Designing a minibinder for a Cytophagia rhodanese domain

The site on this rhodanese domain-containing protein from Cytophagia mixes charged side chains with nonpolar ones. A binder has to cover the greasy surface while compensating any charged group that it cuts off from water.

Target sequence: MQKNTFTDISLSEMQQLRSNTDTVVVDVRESWEFEEFNEGGINIPLADIRQKRDLLDPFQTIIVICTNGVRSKVAAMDYCRVPEWADKKILHVKGGIIESV

Starting minibinder, 65 residues in three helices: HISLEEAKRRLIEAKDKFDEEFLENGGARIIEEGHDEVLQGFLNTAHEIFSRLYRRIIAIHRALQ

Predicted structure:
């Protein structure tokens, strides 16, 4: 069985891909961070991602983002371990909203 | 002297550094090997710590108004 992995994409690539209805953007920052500024999508704080996995079941492609890519990398790694999601495309916005290097 | 906006930025940076240190010090292995309870414990603890710090920052700023 092929092991699922995630692929790094840019913020620009996220904006292009998100118009597809089978694609969801997940911002894993805290709610107070999301309220201050965001790039859209749904906000699922990192501590809640396992509890709220079912929200993502309908989507074939999951794009994960945070401020600078650190928290979203944790989420991407965790999503790649979900057995039922082996066929989903997991994408990670490297550098996050601020496009950190 | 620190504004509310600067205090929030520093808290964001601290949380990201905290999570980065987790990944570098065995956290990536914990995730890859599926130690789900350990990972969830870390995530819950980090959430509780930084939520408390956020509320303290807000309370201090309000008191200085």
């Amino acid at each position: 069985m092929q092991k699922n992995t995630f692929t790094d994409i840019s913020l620009s690539e996220m904006q292009q891909l998100r118009s597809n209805t089978d694609t969801v953007v997940v911002d894993v920052r805290e709610s107070w961070e999301f309220e201050e500024f965001n790039e859209g999508g749904i906000n699922i704080p990192l501590a809640d991602i396992r509890q709220k996995r079912d929200l993502l079941d309908p989507f074939q492609t999951i794009i994960v983002i945070c401020t600078n890519g650190v928290r979203s990398k944790v989420a991407a790694m965790d999503y790649c371990r979900v057995p039922e999601w082996a066929d989903k495309k997991i994408l990670h916005v490297k550098g996050g909203i601020i496009e950190s290097v | 002297h620190i504004s509310l906006e600067e205090a929030k930025r520093r808290l964001i940076e601290a949380k990201d550094k905290f999570d980065e240190e987790f990944l570098e010090n065995g956290g990536a292995r914990i995730i890859e090997e599926g130690h789900d309870e350990v990972l969830q414990g870390f995530l819950n603890t980090a959430h509780e710590i930084f939520s408390r710090l956020y509320r303290r920052i807000i309370a201090i700023h309000r008191a200085l108004q």

All structures and outcomes here are computed, and none has been confirmed by experiment. Each design makes a single swap in the incumbent, the best binder so far.

What does D16->S do in the binder's first helix, where the aspartate lies against target N68 and forms a salt bridge with R71? The modelled interaction gets weaker, so the starting design remains the incumbent. Serine only grazes target T67, N68 and R71, probably because it lacks the reach and charge to engage this polar patch.

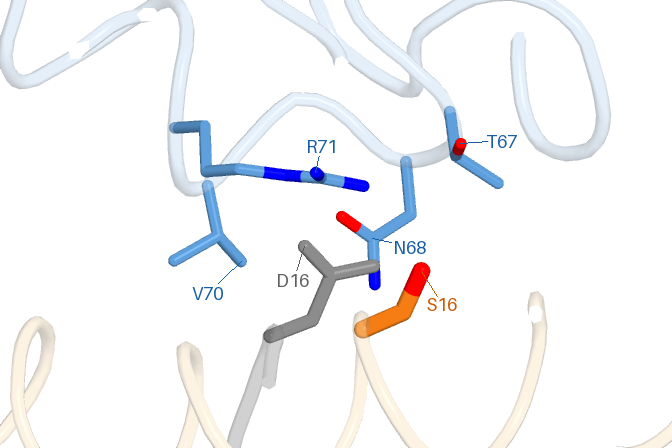
D16->S near target T67, N68 and R71, with the old side chain gray, the new one orange and target residues blue. Dashes in these pictures mark polar contacts in a single prediction; the description keeps to bonds found in a majority of the models.

Binder D36, in the third helix, meets target R50 through packing, a salt bridge and a backbone hydrogen bond. How does D36->N fare? It is predicted to diminish binding and is dropped. Although similar in shape to aspartate, the neutral asparagine makes no consistent contact with the target. It apparently offers nothing to offset the lost pairing.

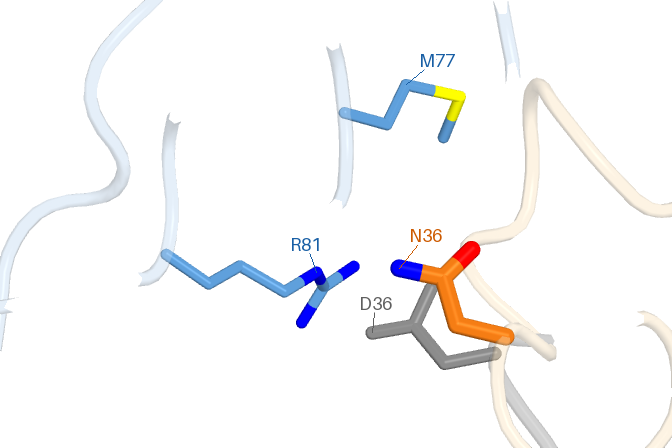
D36->N with target M77 and R81, the old binder overlaid on the new pose.

What follows from I12->W, where the first-helix isoleucine rests against target W32, E33 and T67? Predicted binding is essentially unchanged, and the incumbent stays. Tryptophan touches target W32, E33, E36 and F37 and hydrogen bonds to E33. Other contacts form nearby, but binder D16 loses target N68 and R71, and binder L23 leaves target V74. The gains and losses plausibly cancel.

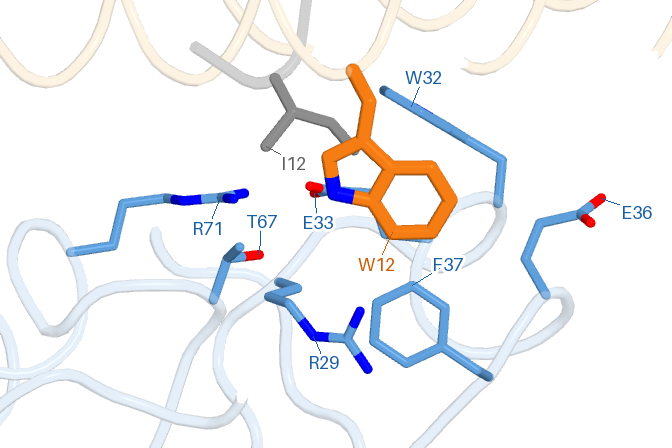
I12->W among target W32, E33, E36, F37 and T67.

In the third helix, binder H47 hydrogen bonds to target E30 and leans on target A47. What is the effect of H47->V? The design is far inferior by the score and is discarded. No reliable placement on the target emerges. Valine is short and has no polar group, so losing the hydrogen bond is a reasonable explanation.

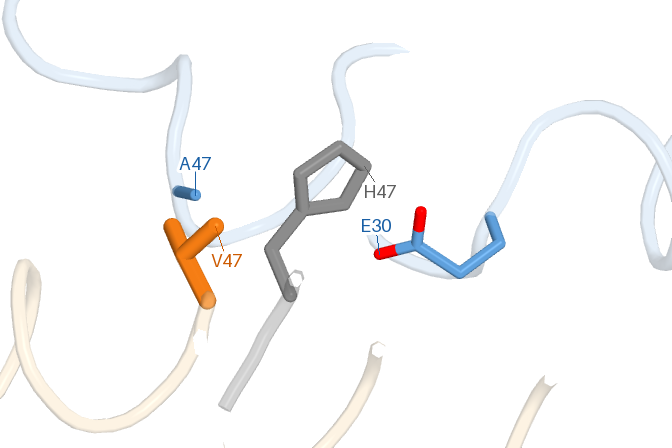
H47->V beside target E30 and A47.

How does the complex respond to E20->Q, at a first-helix glutamate that sits against target V70? The modelled interaction gets stronger, and this design becomes the incumbent. Glutamine only brushes V70, while binder E32 gains a salt bridge to target K3. Removing a charge beside a nonpolar residue may help, but the local contacts do not explain the gain.

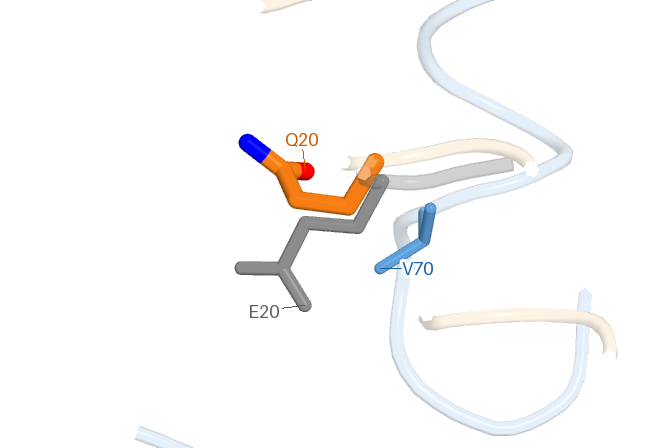
E20->Q next to target V70.

Binder L11, in the first helix, lies against the rings of target W32. What happens with its isomer, L11->I? The swap is predicted to destabilize the complex greatly, so leucine stays. Isoleucine still touches W32, binder K15 and H47 gain packing against target E30, and the bridge to target K3 disappears. These changes hardly account for so large a loss, though branching next to the backbone may fit this helical position poorly.

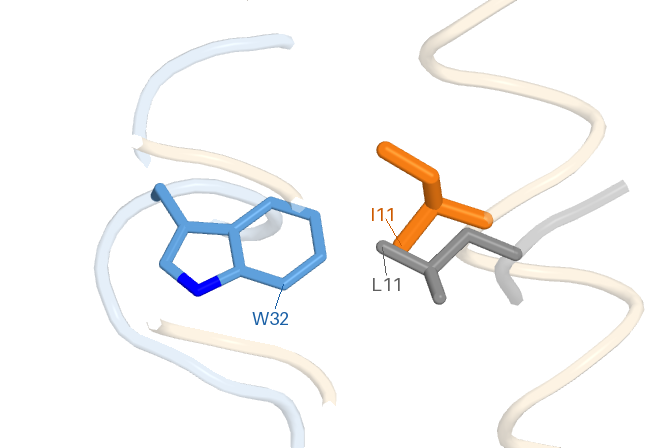
L11->I beside target W32.

What does I12->T bring, replacing the isoleucine that contacts target W32, E33 and T67? It is predicted to boost binding, and T12 joins Q20 in the incumbent. Threonine keeps contact with target E33 and T67 and adds a hydrogen bond to E33. The contact with W32 goes, as do binder D16's hydrogen bond to target N68 and the bridge to target K3. A small hydroxyl-bearing side chain likely suits these polar neighbors.

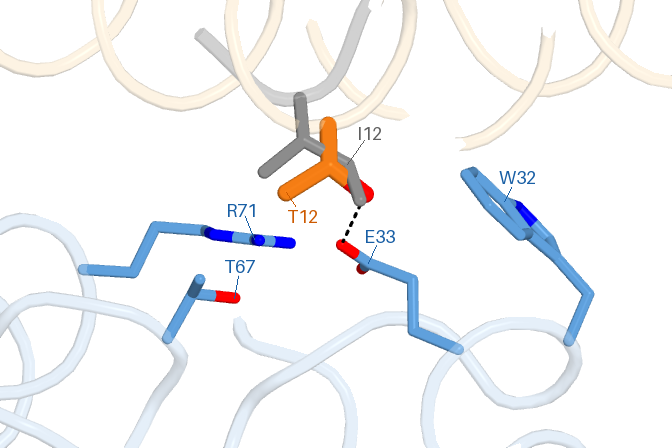
I12->T with target W32, E33 and T67.

With binder L11 resting on target W32, how does L11->W turn out? The modelled interaction gets much weaker, and the swap is set aside. Tryptophan reaches target W32 and E33, but the binder shifts. It gains contacts around target N68 and V70, while binder K8 loses its salt bridge to target E36 and binder T12 parts from target E33. Together with the isoleucine result, this suggests that the position needs leucine's particular shape.

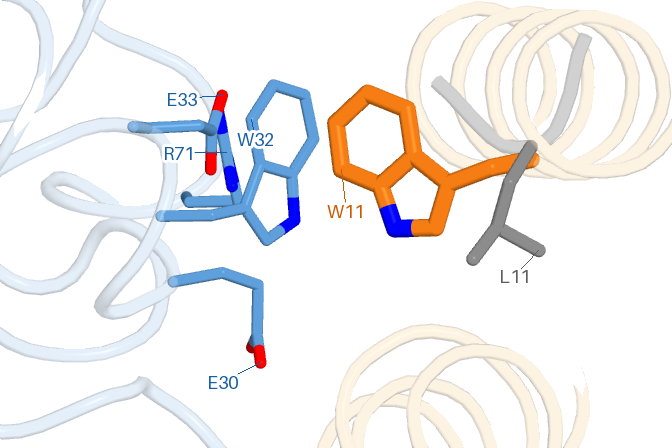
L11->W near target W32 and E33, the old binder superimposed on the new pose.

Binder L43 extends from the third helix onto target L46 and A47. What comes of L43->I? Predicted binding falls sharply, and leucine is retained. The binder has no dependable docked position, so new contacts cannot be read. Since size and hydrophobicity are conserved, the moved branch probably disturbs either a close fit or the helix itself.

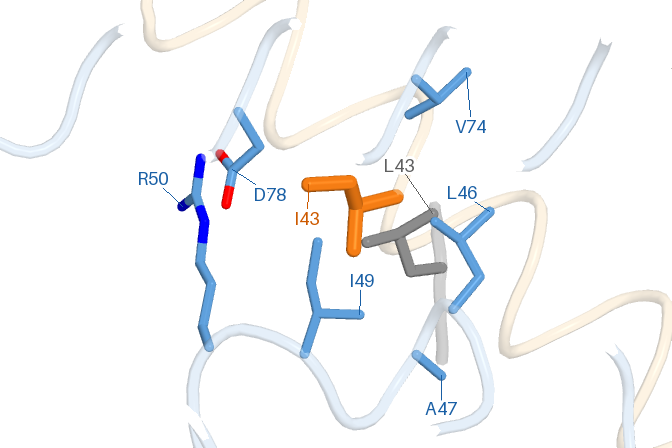
L43->I with target L46, A47, R50 and V74.

What about K8->D, where the first-helix lysine lies along target W32 and forms a salt bridge with target E36? This design is far inferior by the score and goes no further. Its placement on the target is uncertain. Aspartate would set a negative charge near E36 and lacks the long hydrocarbon stem that covers W32, and either change could contribute.

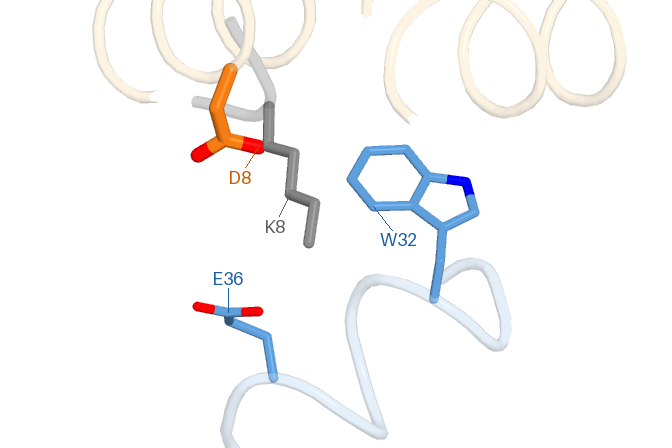
K8->D near target W32 and E36, the variant overlaid on the earlier design's pose.

How does H47->F compare, given the histidine's hydrogen bond to target E30 and its contact with target A47? It is predicted to destabilize the complex severely, leaving the incumbent in place. No trustworthy bound arrangement is found. Phenylalanine supplies a flat ring but, like valine, no hydrogen-bonding side chain, which points to histidine's ring nitrogens as the likely requirement.

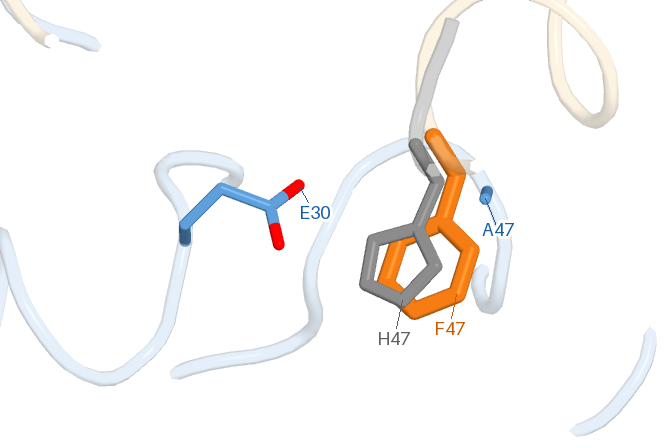
H47->F beside target E30 and A47.

Binder D36 lies against target R50 and pairs with its charge. What does D36->L do? The modelled interaction gets far weaker, and aspartate stays. The prediction cannot settle on how this variant docks. A bulky nonpolar side chain is plausibly a poor neighbor for the charged residues in this part of the target.

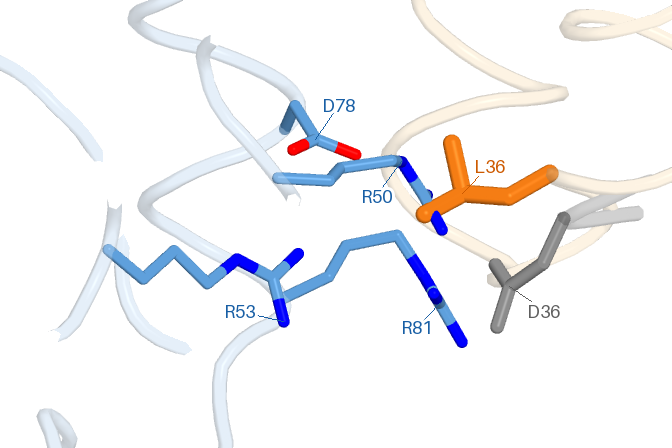
D36->L with target R50, R53, D78 and R81, the variant placed on the earlier design's pose.

What results from D19->V, at a first-helix aspartate that touches target R71? The swap is predicted to boost binding greatly, and V19 enters the incumbent alongside T12 and Q20. Valine nestles against target V70 and R71, and binder K15 gains a salt bridge to target E30, although binder T12 and Q20 lose some packing. The aspartate has no salt bridge to give up, so a nonpolar group probably makes better use of V70 and the arginine's hydrocarbon stem.

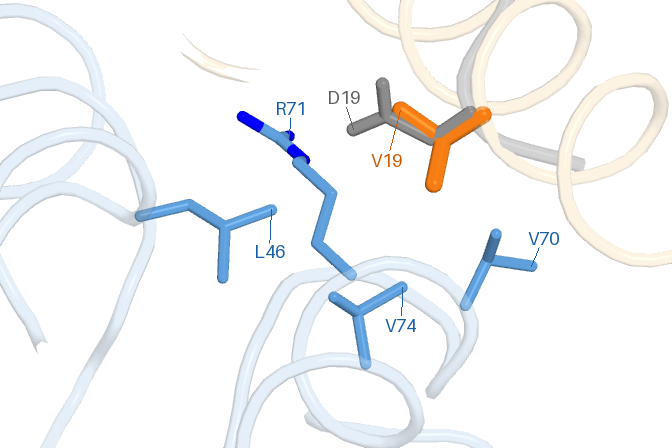
D19->V among target L46, V70, R71 and V74.

With binder V19 now against target V70 and R71, where does V19->F lead? The two designs are about level by the score, so valine stays. Phenylalanine keeps target R71 and trades V70 for L46. The position seems to accept nonpolar side chains of different sizes without rewarding extra bulk.

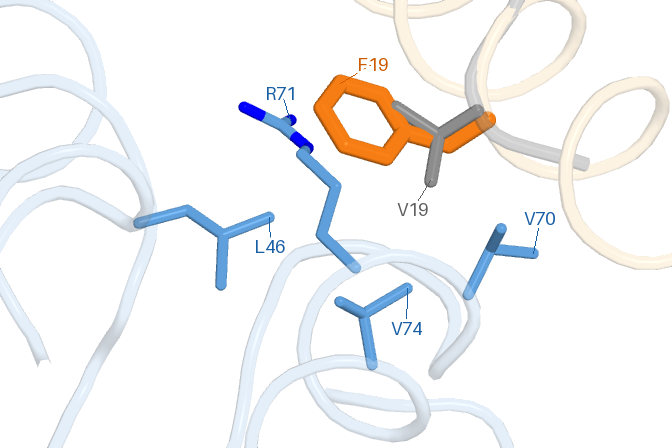
V19->F among target L46, V70, R71 and V74.

Binder D16 still touches target N68 and forms a salt bridge with R71. How does D16->L fare? It is predicted to diminish binding and is not kept. Leucine contacts target N68 and V70 but cannot pair with R71. As serine is also inferior here, the carboxylate appears to be worth more than added nonpolar contact.

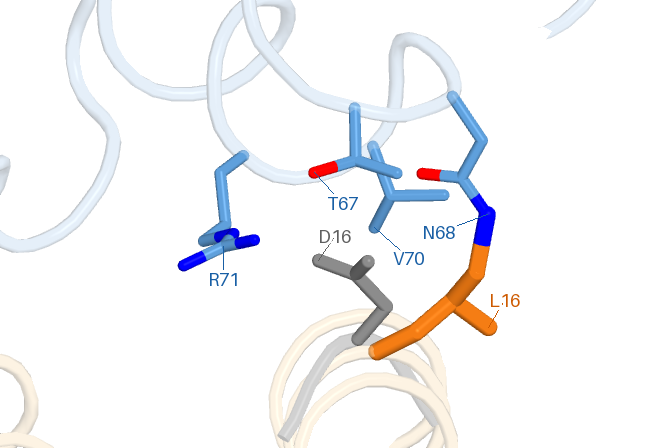
D16->L near target N68, V70 and R71.

What happens with D36->P, where the aspartate lies against target R50 in a salt bridge but also sits near the like charge of target D78? The modelled interaction holds about steady, and the incumbent is unchanged. Proline only skims R50, so the bridge is dispensable in this design. Relief of repulsion or an effect on the backbone may compensate, but the contacts do not explain why proline is tolerated when asparagine and leucine, tried in earlier incumbents, are not.

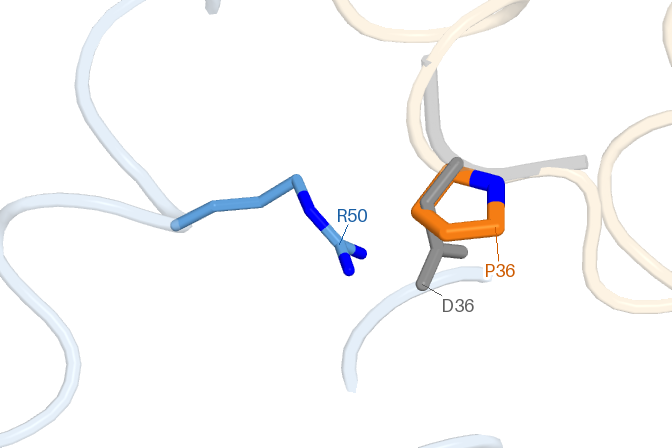
D36->P beside target R50.

In the second helix, binder E32 touches target M77 and makes a backbone hydrogen bond to R81. What does E32->H change? Predicted binding stays much the same, and glutamate is kept. Histidine preserves the hydrogen bond but loses M77, suggesting that the backbone matters more here than the side chain.

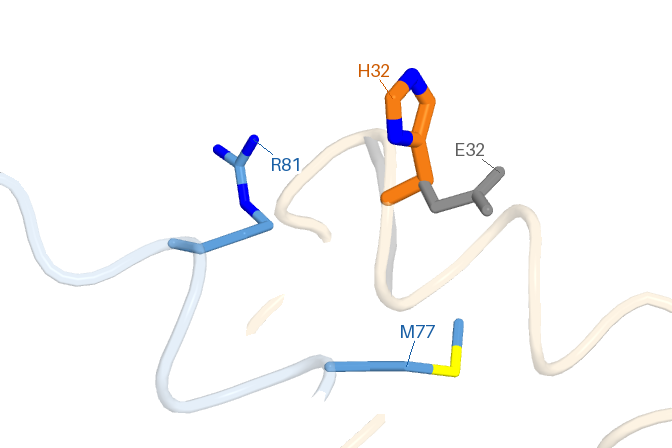
E32->H with target M77 and R81.

How does L23->E play out, at a first-helix leucine that covers target V74? It is predicted to destabilize the complex strongly and is rejected. No credible binding arrangement results. Glutamate would bring a charge onto a nonpolar patch, probably sacrificing hydrophobic contact while paying to shed its water.

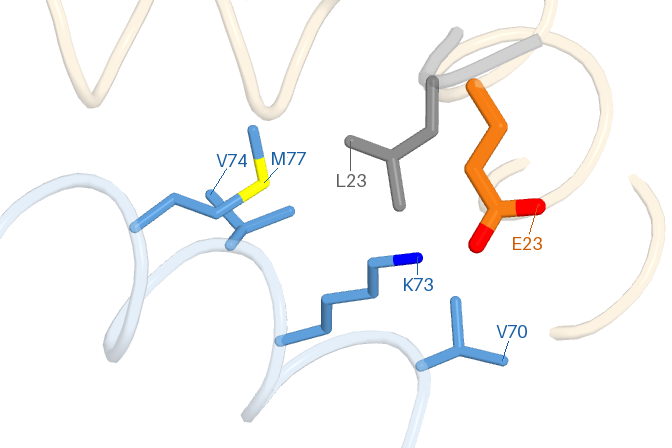
L23->E near target V70, K73, V74 and M77, the variant overlaid on the earlier design's pose.

The best design overall is I12->T/D19->V/E20->Q. It is far superior to the start by the score, and its interface is predicted with confidence.

Final sequence: HISLEEAKRRLTEAKDKFVQEFLENGGARIIEEGHDEVLQGFLNTAHEIFSRLYRRIIAIHRALQ

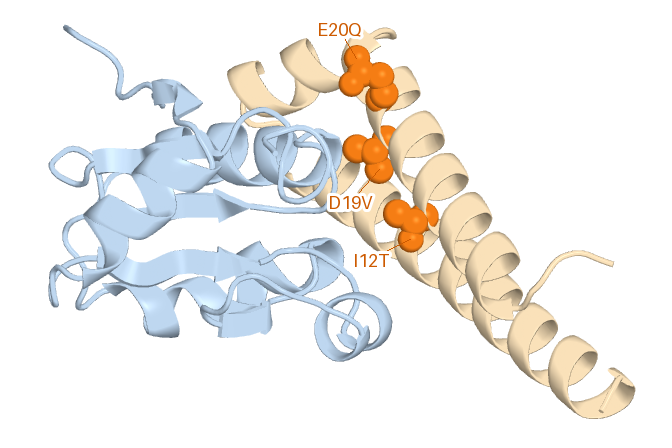
The final complex, with the target pale blue, the binder pale orange and the side chains from I12->T/D19->V/E20->Q as orange spheres.

The predictions favor a binder that engages this target mainly through its first and third helices. Its nonpolar contacts come from leucine at 11 against target W32, leucine at 23 against V74, leucine at 43 against L46 and A47, and valine or phenylalanine at 19 beside R71. The favored polar side chains are lysine at 8 for target E36 and W32, threonine at 12 for E33, aspartate at 16 for R71 and histidine at 47 for E30. Binder position 20 does better with glutamine than glutamate, 32 accepts glutamate or histidine, and 36 accepts aspartate or proline.

The predictions disfavor acidic residues at binder positions 8 and 23, nonpolar replacements at 47, loss of the carboxylate at 16, and asparagine or leucine at 36. They also argue against reshaping the leucines at 11 and 43, where even isoleucine carries a large cost in modelled binding.